# Designing a minibinder against bacteriophage Gp15

The target, bacteriophage Gp15 protein: MGVLTDIPCNKVITDKSKFVINPAYDTVLEVQKLYKEDTLTEFEKIDQALKMLVRNKWNLRLLNPEEKQKLLSVITKRYVEVEKRPQIKKSPFPVLDFEKDGDYIYASFMQAYKIDLIEEQGRLPWKKFLYLFNGLPADTKIKQIMRIRQMPVPEYNGKNSKEIQEINEMKSYYALPVEGGGGQSGLDLLFHTLEGMAKR

The starting 88-residue minibinder: MTKEELIQKIREAMETLDPKKVRNVISADAEDLKEYGVEDIEDLLESAEFLVDIADDSDDDDDEEDEEDVKEMLKLLLEALLREVEAN

In silico complex, binder last:
């Protein structure tokens, strides 16, 4: 798919209705929070996610639960999922969290683009937000923090104990909680759930 | 008002499919709609207001496809609404 040549379409057509979608970055982040919620069933999450993402939400009552699941799958595939690139090496620690790093991301968008993300709530599509985020210059705050989280600690060579201490202090200051044993981002949970319901 | 009077107002709105008229009927009669069993009235109001907003935005560029889309979405909204009122 060509990002620059694709014509944006905010409508999803089903047998029962057309649905107008607003996949704003802040709405997608709320869907991510929703999919971390332990007290809701899968179909309750689907209902709430659709009410967040669909503008003409009253027409959702025309759909049965299976049709709602399929609609959400189309929406996420079209407006939320991005092409994953192969990774040669993964960091053993979390590098980025869009919720916990929000203040750094806000400052970085203002620094680099003069974009006030609070004013862009409800407007800036998730994929555009991601393209802009990935394009942030290396001297923006969030990119500096990501680099600190990813950088290796040098091996002790007899002379570099101060350098090692400073690096560890920076890593400790910016550390994200480690999600051992099964923690997942809310978007990963959403995608995994929808893949399982679609079966194979 | 009576259930039959409300049904008639909804059917009259279906004849024109004017977003502002539909929004006005829903807003003015929201409590009657709740009384006759319509759930999620806030979602209904938001959906109607959204369709007004689309219609207002497209006034400046003469996009006939947007007008037809708005009318189709309004028709489906009103048909579902009528079905719920009639069932209760």
């Amino acid at each position: 798919m060509g990002v620059l040549t694709d014509i944006p379409c905010n409508k999803v057509i089903t047998d029962k209705s057309k649905f107008v979608i607003n996949p704003a970055y802040d709405t997608v982040l709320e869907v991510q929070k929703l999919y971390k919620e332990d007290t809701l069933t899968e179909f309750e999450k689907i209902d709430q996610a659709l009410k967040m993402l669909v503008r003409n939400k009253w027409n959702l009552r025309l759909l049965n639960p299976e049709e709602k699941q399929k609609l959400l799958s189309v929406i996420t595939k079209r407006y939320v999922e991005v092409e994953k690139r192969p990774q040669i090496k993964k960091s053993p620690f979390p590098v980025l969290d869009f919720e916990k790093d929000g203040d750094y991301i806000y400052a970085s968008f203002m620094q680099a683009y003069k974009i006030d993300l609070i004013e862009e709530q409800g407007r800036l599509p998730w994929k555009k937000f991601l393209y802009l985020f990935n394009g942030l210059p290396a001297d923006t705050k969030i990119k500096q923090i990501m680099r600190i989280r990813q950088m290796p600690v040098p091996e002790y060579n007899g002379k570099n104990s101060k350098e090692i201490q400073e690096i560890n202090e920076m890593k400790s200051y910016y550390a994200l909680p480690v999600e051992g044993g099964g923690g997942q981002s809310g978007l990963d949970l959403l995608f995994h759930t929808l893949e399982g319901m679609a079966k194979r | 008002m009576t259930k039959e009077e409300l049904i008639q107002k909804i059917r009259e709105a279906m004849e024109t499919l004017d977003p502002k008229k539909v929004r006005n009927v829903i807003s003015a009669d929201a409590e009657d709609l709740k009384e006759y069993g319509v759930e999620d009235i806030e979602d209904l109001l938001e959906s109607a207001e959204f369709l007004v907003d689309i219609a207002d935005d497209s006034d400046d560029d003469d996009d006939e496809e947007d007008e037809e889309d708005v009318k189709e979405m309004l028709k489906l909204l009103l048909e579902a609404l009528l079905r719920e009122v009639e069932a209760n």

The site on the target includes Lys51, Lys57, Trp58, Asn59, Arg61 and Leu62 in helices, Lys11, Ser17, Lys18 and Val20 in strands, and Arg55 and Asn56 in a loop. The binder faces it with helices 3 and 4 and a loop.

All structures and binding outcomes here are computed, and none has been tested by experiment. Each mutant is made from and compared with the template, meaning the best design so far.

## The binder's loop and the charged contacts

Is the Glu39Met+Glu84Gly mutant predicted to bind worse than the template? Yes, far worse, and it has no reliable pose. In the template, binder Glu39 sits in the loop and only grazes the target's Trp58 and Arg61, while Glu84 in helix 4 rests on Trp58 and forms a salt bridge with Arg61. Glycine can supply neither contact and tends to destabilize helices, but the two changes cannot be judged separately.

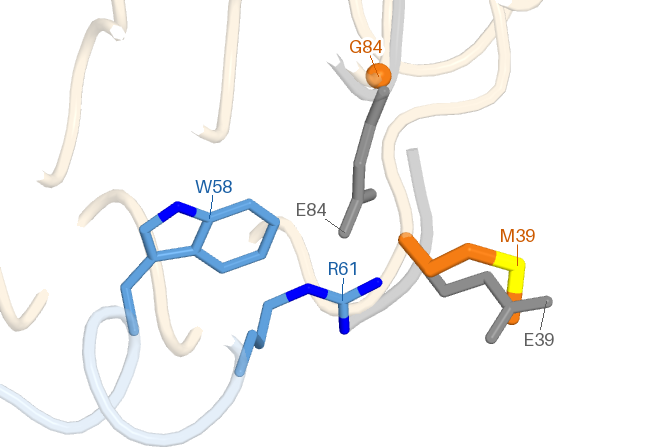
Glu39Met+Glu84Gly near target Trp58 and Arg61, with old side chains in gray, new ones in orange and target residues in blue. Dashes in these pictures mark polar contacts in a single prediction; the text goes by what most predictions agree on, which may be fewer bonds.

True or false: Asp69Leu strengthens predicted binding. False; binding is expected to weaken. Binder Asp69, in helix 4, forms salt bridges with the target's Lys11 and Lys18, whereas leucine only brushes Asn10, Lys11 and Val20. Binder Leu76 gains contact with Lys18, but Ser47 loses its hold on target Asn56, Lys57 and Trp58. A position between two lysines appears to need a negative charge.

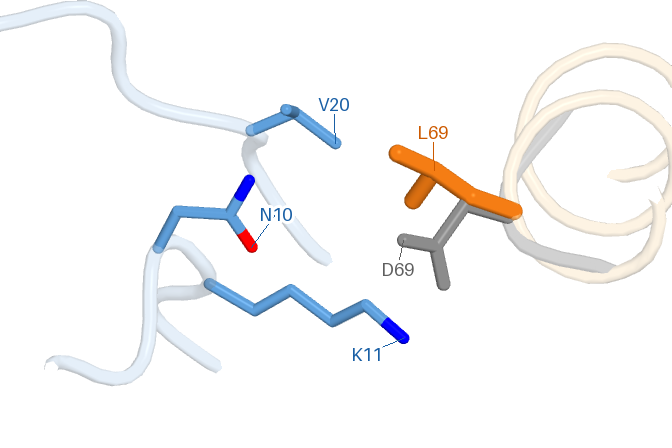
Asp69Leu with target Asn10, Lys11 and Val20, the old binder superimposed on the new pose.

Does Glu46Leu+Asp69Gly compromise recognition of the target? Yes, predicted recognition suffers badly, and no dependable pose emerges. Binder Glu46, in helix 3, pairs with target Lys57, and Asp69 pairs with Lys11 and Lys18. Neither replacement is charged, so the likely cause is the removal of salt bridges from both helices at once.

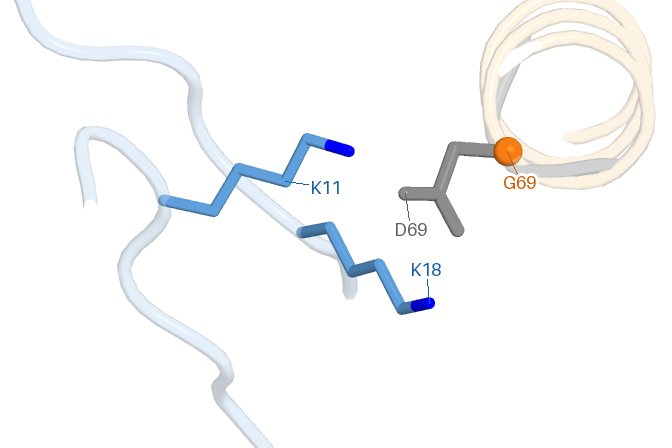
Asp69Gly with target Lys11 and Lys18, the mutant superimposed on the template's pose.

Is Glu46Arg expected to bind worse than the template? Yes, worse, and its placement is uncertain. The change puts a positive side chain where the binder's glutamate pairs with target Lys57. Losing that attraction is the simplest explanation, and repulsion may add to it.

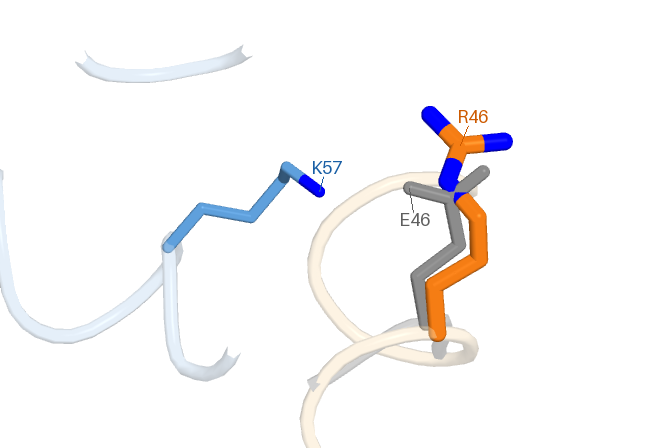
Glu46Arg beside target Lys57.

True or false: Glu84Gln improves modelled binding. False; it gets weaker, with no trustworthy pose. Glutamine is nearly the same shape as glutamate and could in principle still lie against target Trp58, but it cannot form a salt bridge with Arg61. This suggests that the charge itself matters at binder position 84.

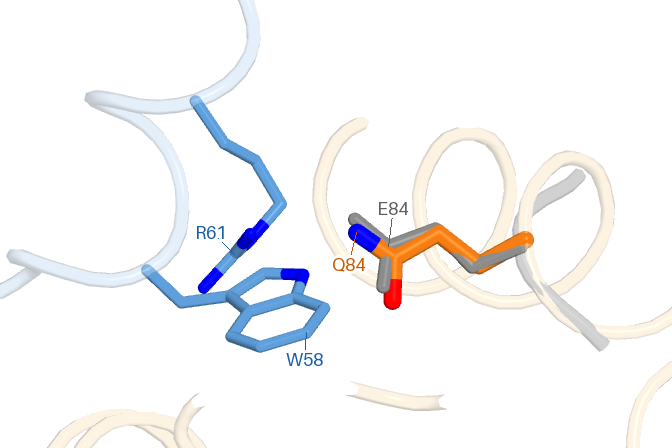
Glu84Gln near target Trp58 and Arg61.

Does Val38Leu+Leu44Phe impair predicted recognition? Yes, severely, and the complex cannot be modelled with confidence. In the template, the binder's loop residue Val38 lightly touches target Trp58, and Leu44 in helix 3 sits against it. Both replacements are hydrophobic but larger, so crowding around the tryptophan is plausible, though either change could be responsible.

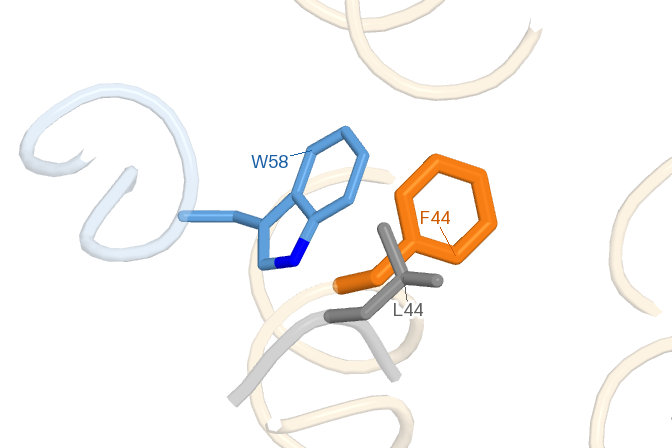
Leu44Phe beside target Trp58.

## Helix 3 and helix 1

Is Ser47Thr predicted to bind worse than the template? No, it is far better. Binder Ser47, in helix 3, lies against target Asn56 and hydrogen-bonds to the backbone of Lys57 and Trp58. Threonine keeps all of this and also packs against Trp58. Its extra methyl group probably fills space beside the tryptophan while the hydroxyl stays in place. This mutant becomes the template.

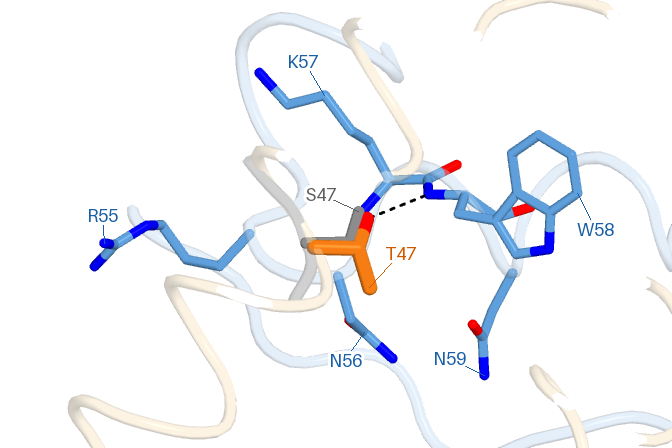
Ser47Thr among target Arg55, Asn56, Lys57, Trp58 and Asn59.

True or false: Met14Ile strengthens predicted binding. False; binding is essentially unchanged. Binder position 14 is in helix 1, and neither side chain makes lasting contact with the target. A swap between hydrophobic residues away from the site seems to matter little, and the template keeps methionine.

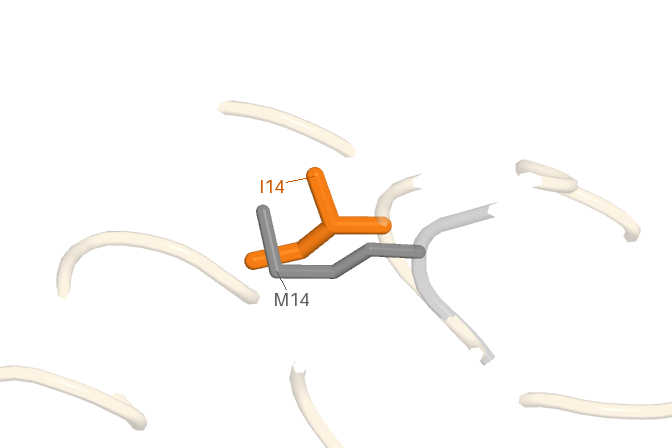
Met14Ile, with no target residue near enough to be shown.

## Helix 4 and the contact with target Lys51

Does Leu76Thr+Leu77Arg compromise recognition? Yes, the model finds it weaker. In binder helix 4, Leu76 rests on target Ser17 and Leu77 on Trp58. Thr76 only skims Lys16 and Leu62, while Arg77 packs against Trp58 and Asn59 but brings a positive charge close to target Arg61.

Elsewhere, binder Glu39 and Asp40 gain contacts with Arg61 and Met73 with Lys18, while Asp43 packs less against Lys51. Repulsion between the arginines may outweigh the gains, though neither change is tested alone.

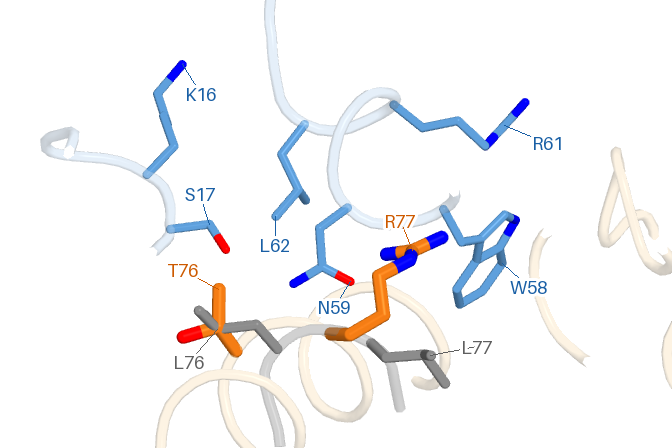
Leu76Thr+Leu77Arg with target Lys16, Ser17, Trp58, Asn59, Arg61 and Leu62.

Is Asp43Phe a poorer binder than the template in the prediction? Yes, much poorer. Binder Asp43, in helix 3, lies against target Lys51 and Lys57 and forms a salt bridge with Lys51. Phenylalanine still touches both lysines but loses the salt bridge, so packing alone apparently cannot replace the charge.

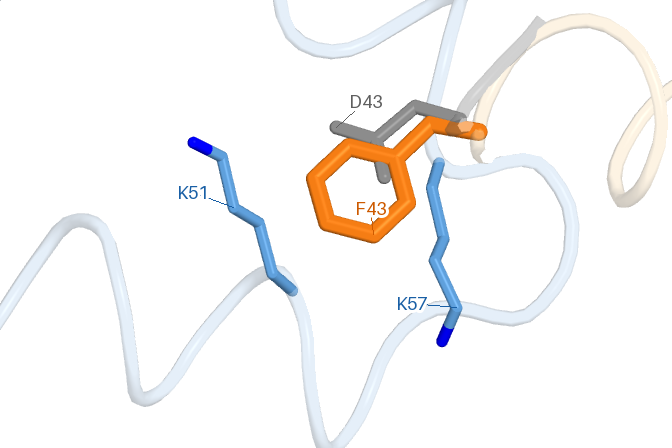
Asp43Phe with target Lys51 and Lys57.

True or false: Asp43Asn+Leu81Val strengthens computed binding. False; it falls sharply, and no reliable pose is found. Asparagine keeps the size of binder Asp43 without the charge that pairs with target Lys51. Valine shortens Leu81, a helix 4 residue that only grazes target Trp58. The missing charge fits the phenylalanine result, although valine may contribute too.

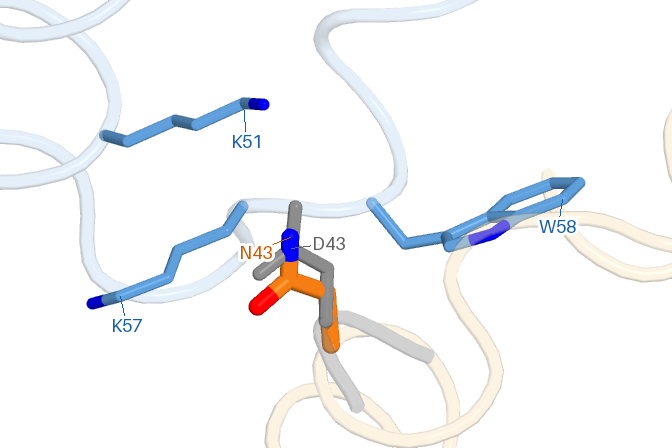
Asp43Asn near target Lys51, Lys57 and Trp58.

Does Glu84Trp harm predicted recognition? Yes, greatly. The binder's new tryptophan lies against target Arg61, but the glutamate's salt bridge and its contact with Trp58 are gone. Binder Glu39 picks up a salt bridge to Arg61 without rescuing the design. As with glycine and glutamine, the result points to a need for an acid at position 84.

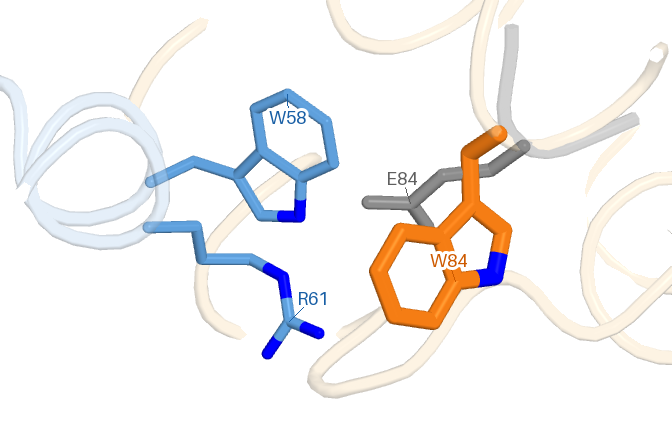
Glu84Trp with target Trp58 and Arg61.

Is Asp43Pro+Glu72Arg expected to bind worse than the template? Yes, far worse, with no convincing pose. Proline removes the binder's acid facing target Lys51 and may distort helix 3. In helix 4, arginine replaces a glutamate that just reaches target Lys18, where a positive charge could be repelled. Either change could account for the result.

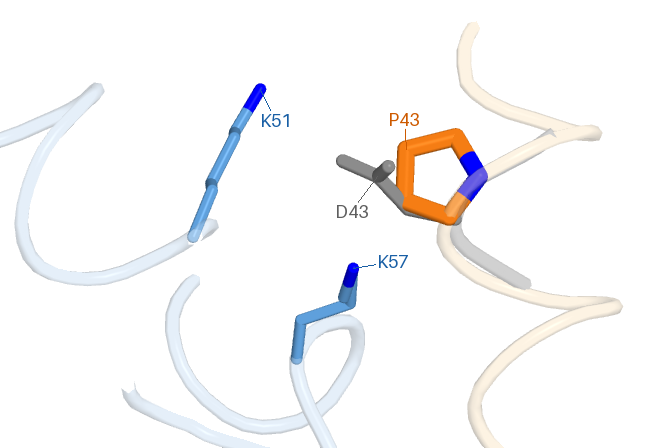
Asp43Pro with target Lys51 and Lys57, the mutant superimposed on the template's pose.

True or false: Glu72Tyr+Leu77Trp strengthens predicted binding. False; it becomes much weaker, and the binder's position is unresolved. Tyrosine removes the binder's negative charge near target Lys18, and tryptophan replaces the leucine lying against target Trp58. Two large rings may not fit on this face of helix 4, but there are no dependable contacts to confirm it.

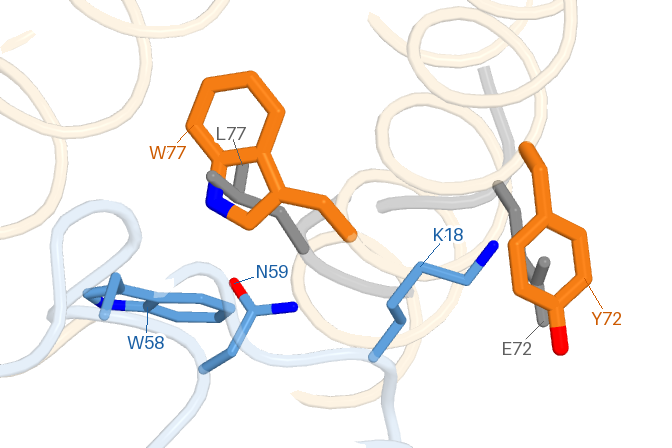
Glu72Tyr+Leu77Trp near target Lys18, Trp58 and Asn59.

## Around target Asn56 to Leu62

Does Leu76Thr+Ala80Ile compromise recognition? No, predicted recognition improves. In binder helix 4, Ala80 hardly reaches target Trp58 and Leu62, whereas isoleucine packs against Trp58, Asn59, Arg61 and Leu62. Position 76 trades target Ser17 for Asn59. Binder Leu77 gains a backbone hydrogen bond to Trp58 and Leu81 settles against that residue, though Asp43 loses some packing on Lys51.

Isoleucine plausibly fills room that alanine leaves empty. Thr76 also appears in the poorer Arg77 mutant, but with neither change tested alone, the credit belongs to the pair. Both join Thr47 in the template.

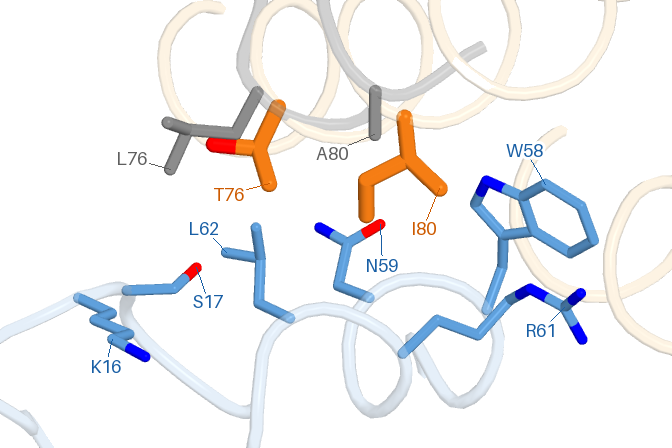
Leu76Thr+Ala80Ile with target Lys16, Ser17, Trp58, Asn59, Arg61 and Leu62.

Is Asp40Glu+Leu51Tyr predicted to bind worse than the template? Yes, worse. In the binder's loop, Glu40 keeps the aspartate's salt bridges to target Lys51 and Arg61. Binder Leu51, in helix 3, has no stable target contact, while tyrosine packs against target Asn56 and hydrogen-bonds to it.

Binder Glu39 and Asp43 gain contacts with Trp58, but Val38 loses Trp58, Met73 loses Asn56, and Asp66 loses its salt bridge to Lys11. The new contacts seem to come at the expense of established ones.

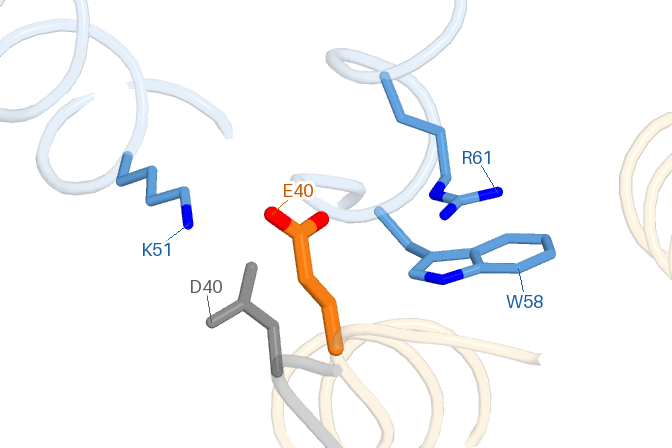
Asp40Glu with target Lys51, Trp58 and Arg61.

True or false: Leu51Tyr alone strengthens modelled binding. False; binding weakens. The tyrosine again packs and hydrogen-bonds with target Asn56. However, binder Asp40 loses its salt bridge to target Lys51, Asp66 loses its bridge to Lys11, and Asp69 no longer packs against Lys18. Tyrosine is thus enough to lower the prediction without Glu40, perhaps by nudging the binder away from its charged partners. The template keeps Leu51.

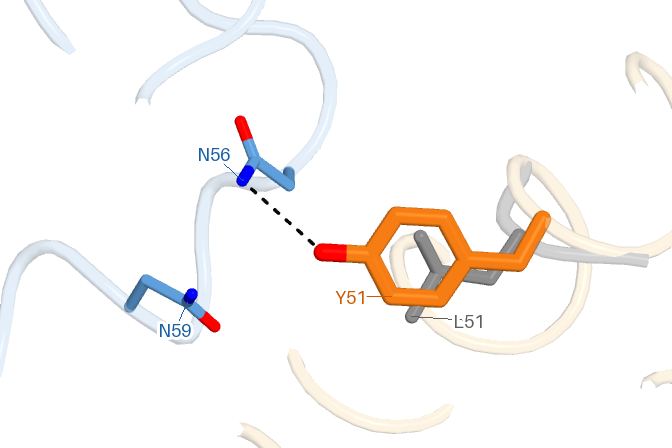
Leu51Tyr near target Asn56 and Asn59.

## What this target wants

The best design carries Ser47Thr+Leu76Thr+Ala80Ile. It has a confidently modelled interface and is predicted to bind far better than the starting design.

Its sequence: MTKEELIQKIREAMETLDPKKVRNVISADAEDLKEYGVEDIEDLLETAEFLVDIADDSDDDDDEEDEEDVKEMLKTLLEILLREVEAN

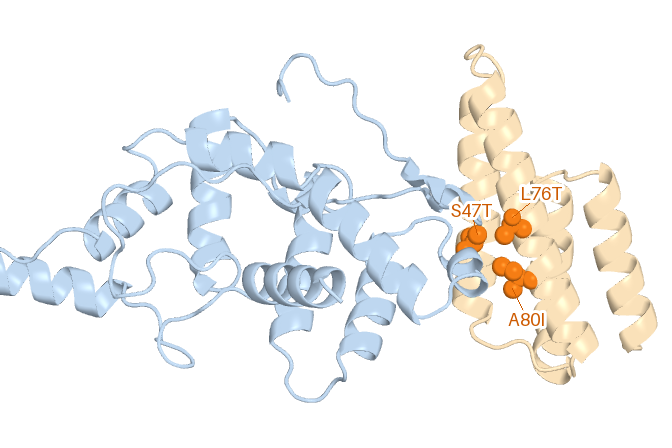
The whole final complex, with the target in pale blue, the binder in pale orange and side chains that differ from the start as orange spheres.

The predictions favor a snug, mostly hydrophobic surround for target Trp58, supplied by binder Val38, Leu44, Thr47, Leu77, Ile80 and Leu81. Position 47 does best with threonine, which combines packing with hydrogen bonds to the target's backbone. Thr76 and Ile80 are favored together, near target Asn59. Binder Phe50 and Met73 cover target Val20 and Asn56, though neither is varied here.

Around this patch, the predictions favor acids facing the target's positive residues. Binder Asp43 pairs with Lys51, Glu46 with Lys57, Asp69 with Lys11 and Lys18, and Glu84 with Arg61, and every mutant that removes one of these acids fares worse. Binder Asp40, Asp66 and Glu72 supply further salt bridges.

The predictions disfavor neutralizing or reversing those charges and placing tyrosine at binder position 51. On the less certain evidence of paired changes, they also disfavor arginine at 77 and large aromatic residues at 44 or 77.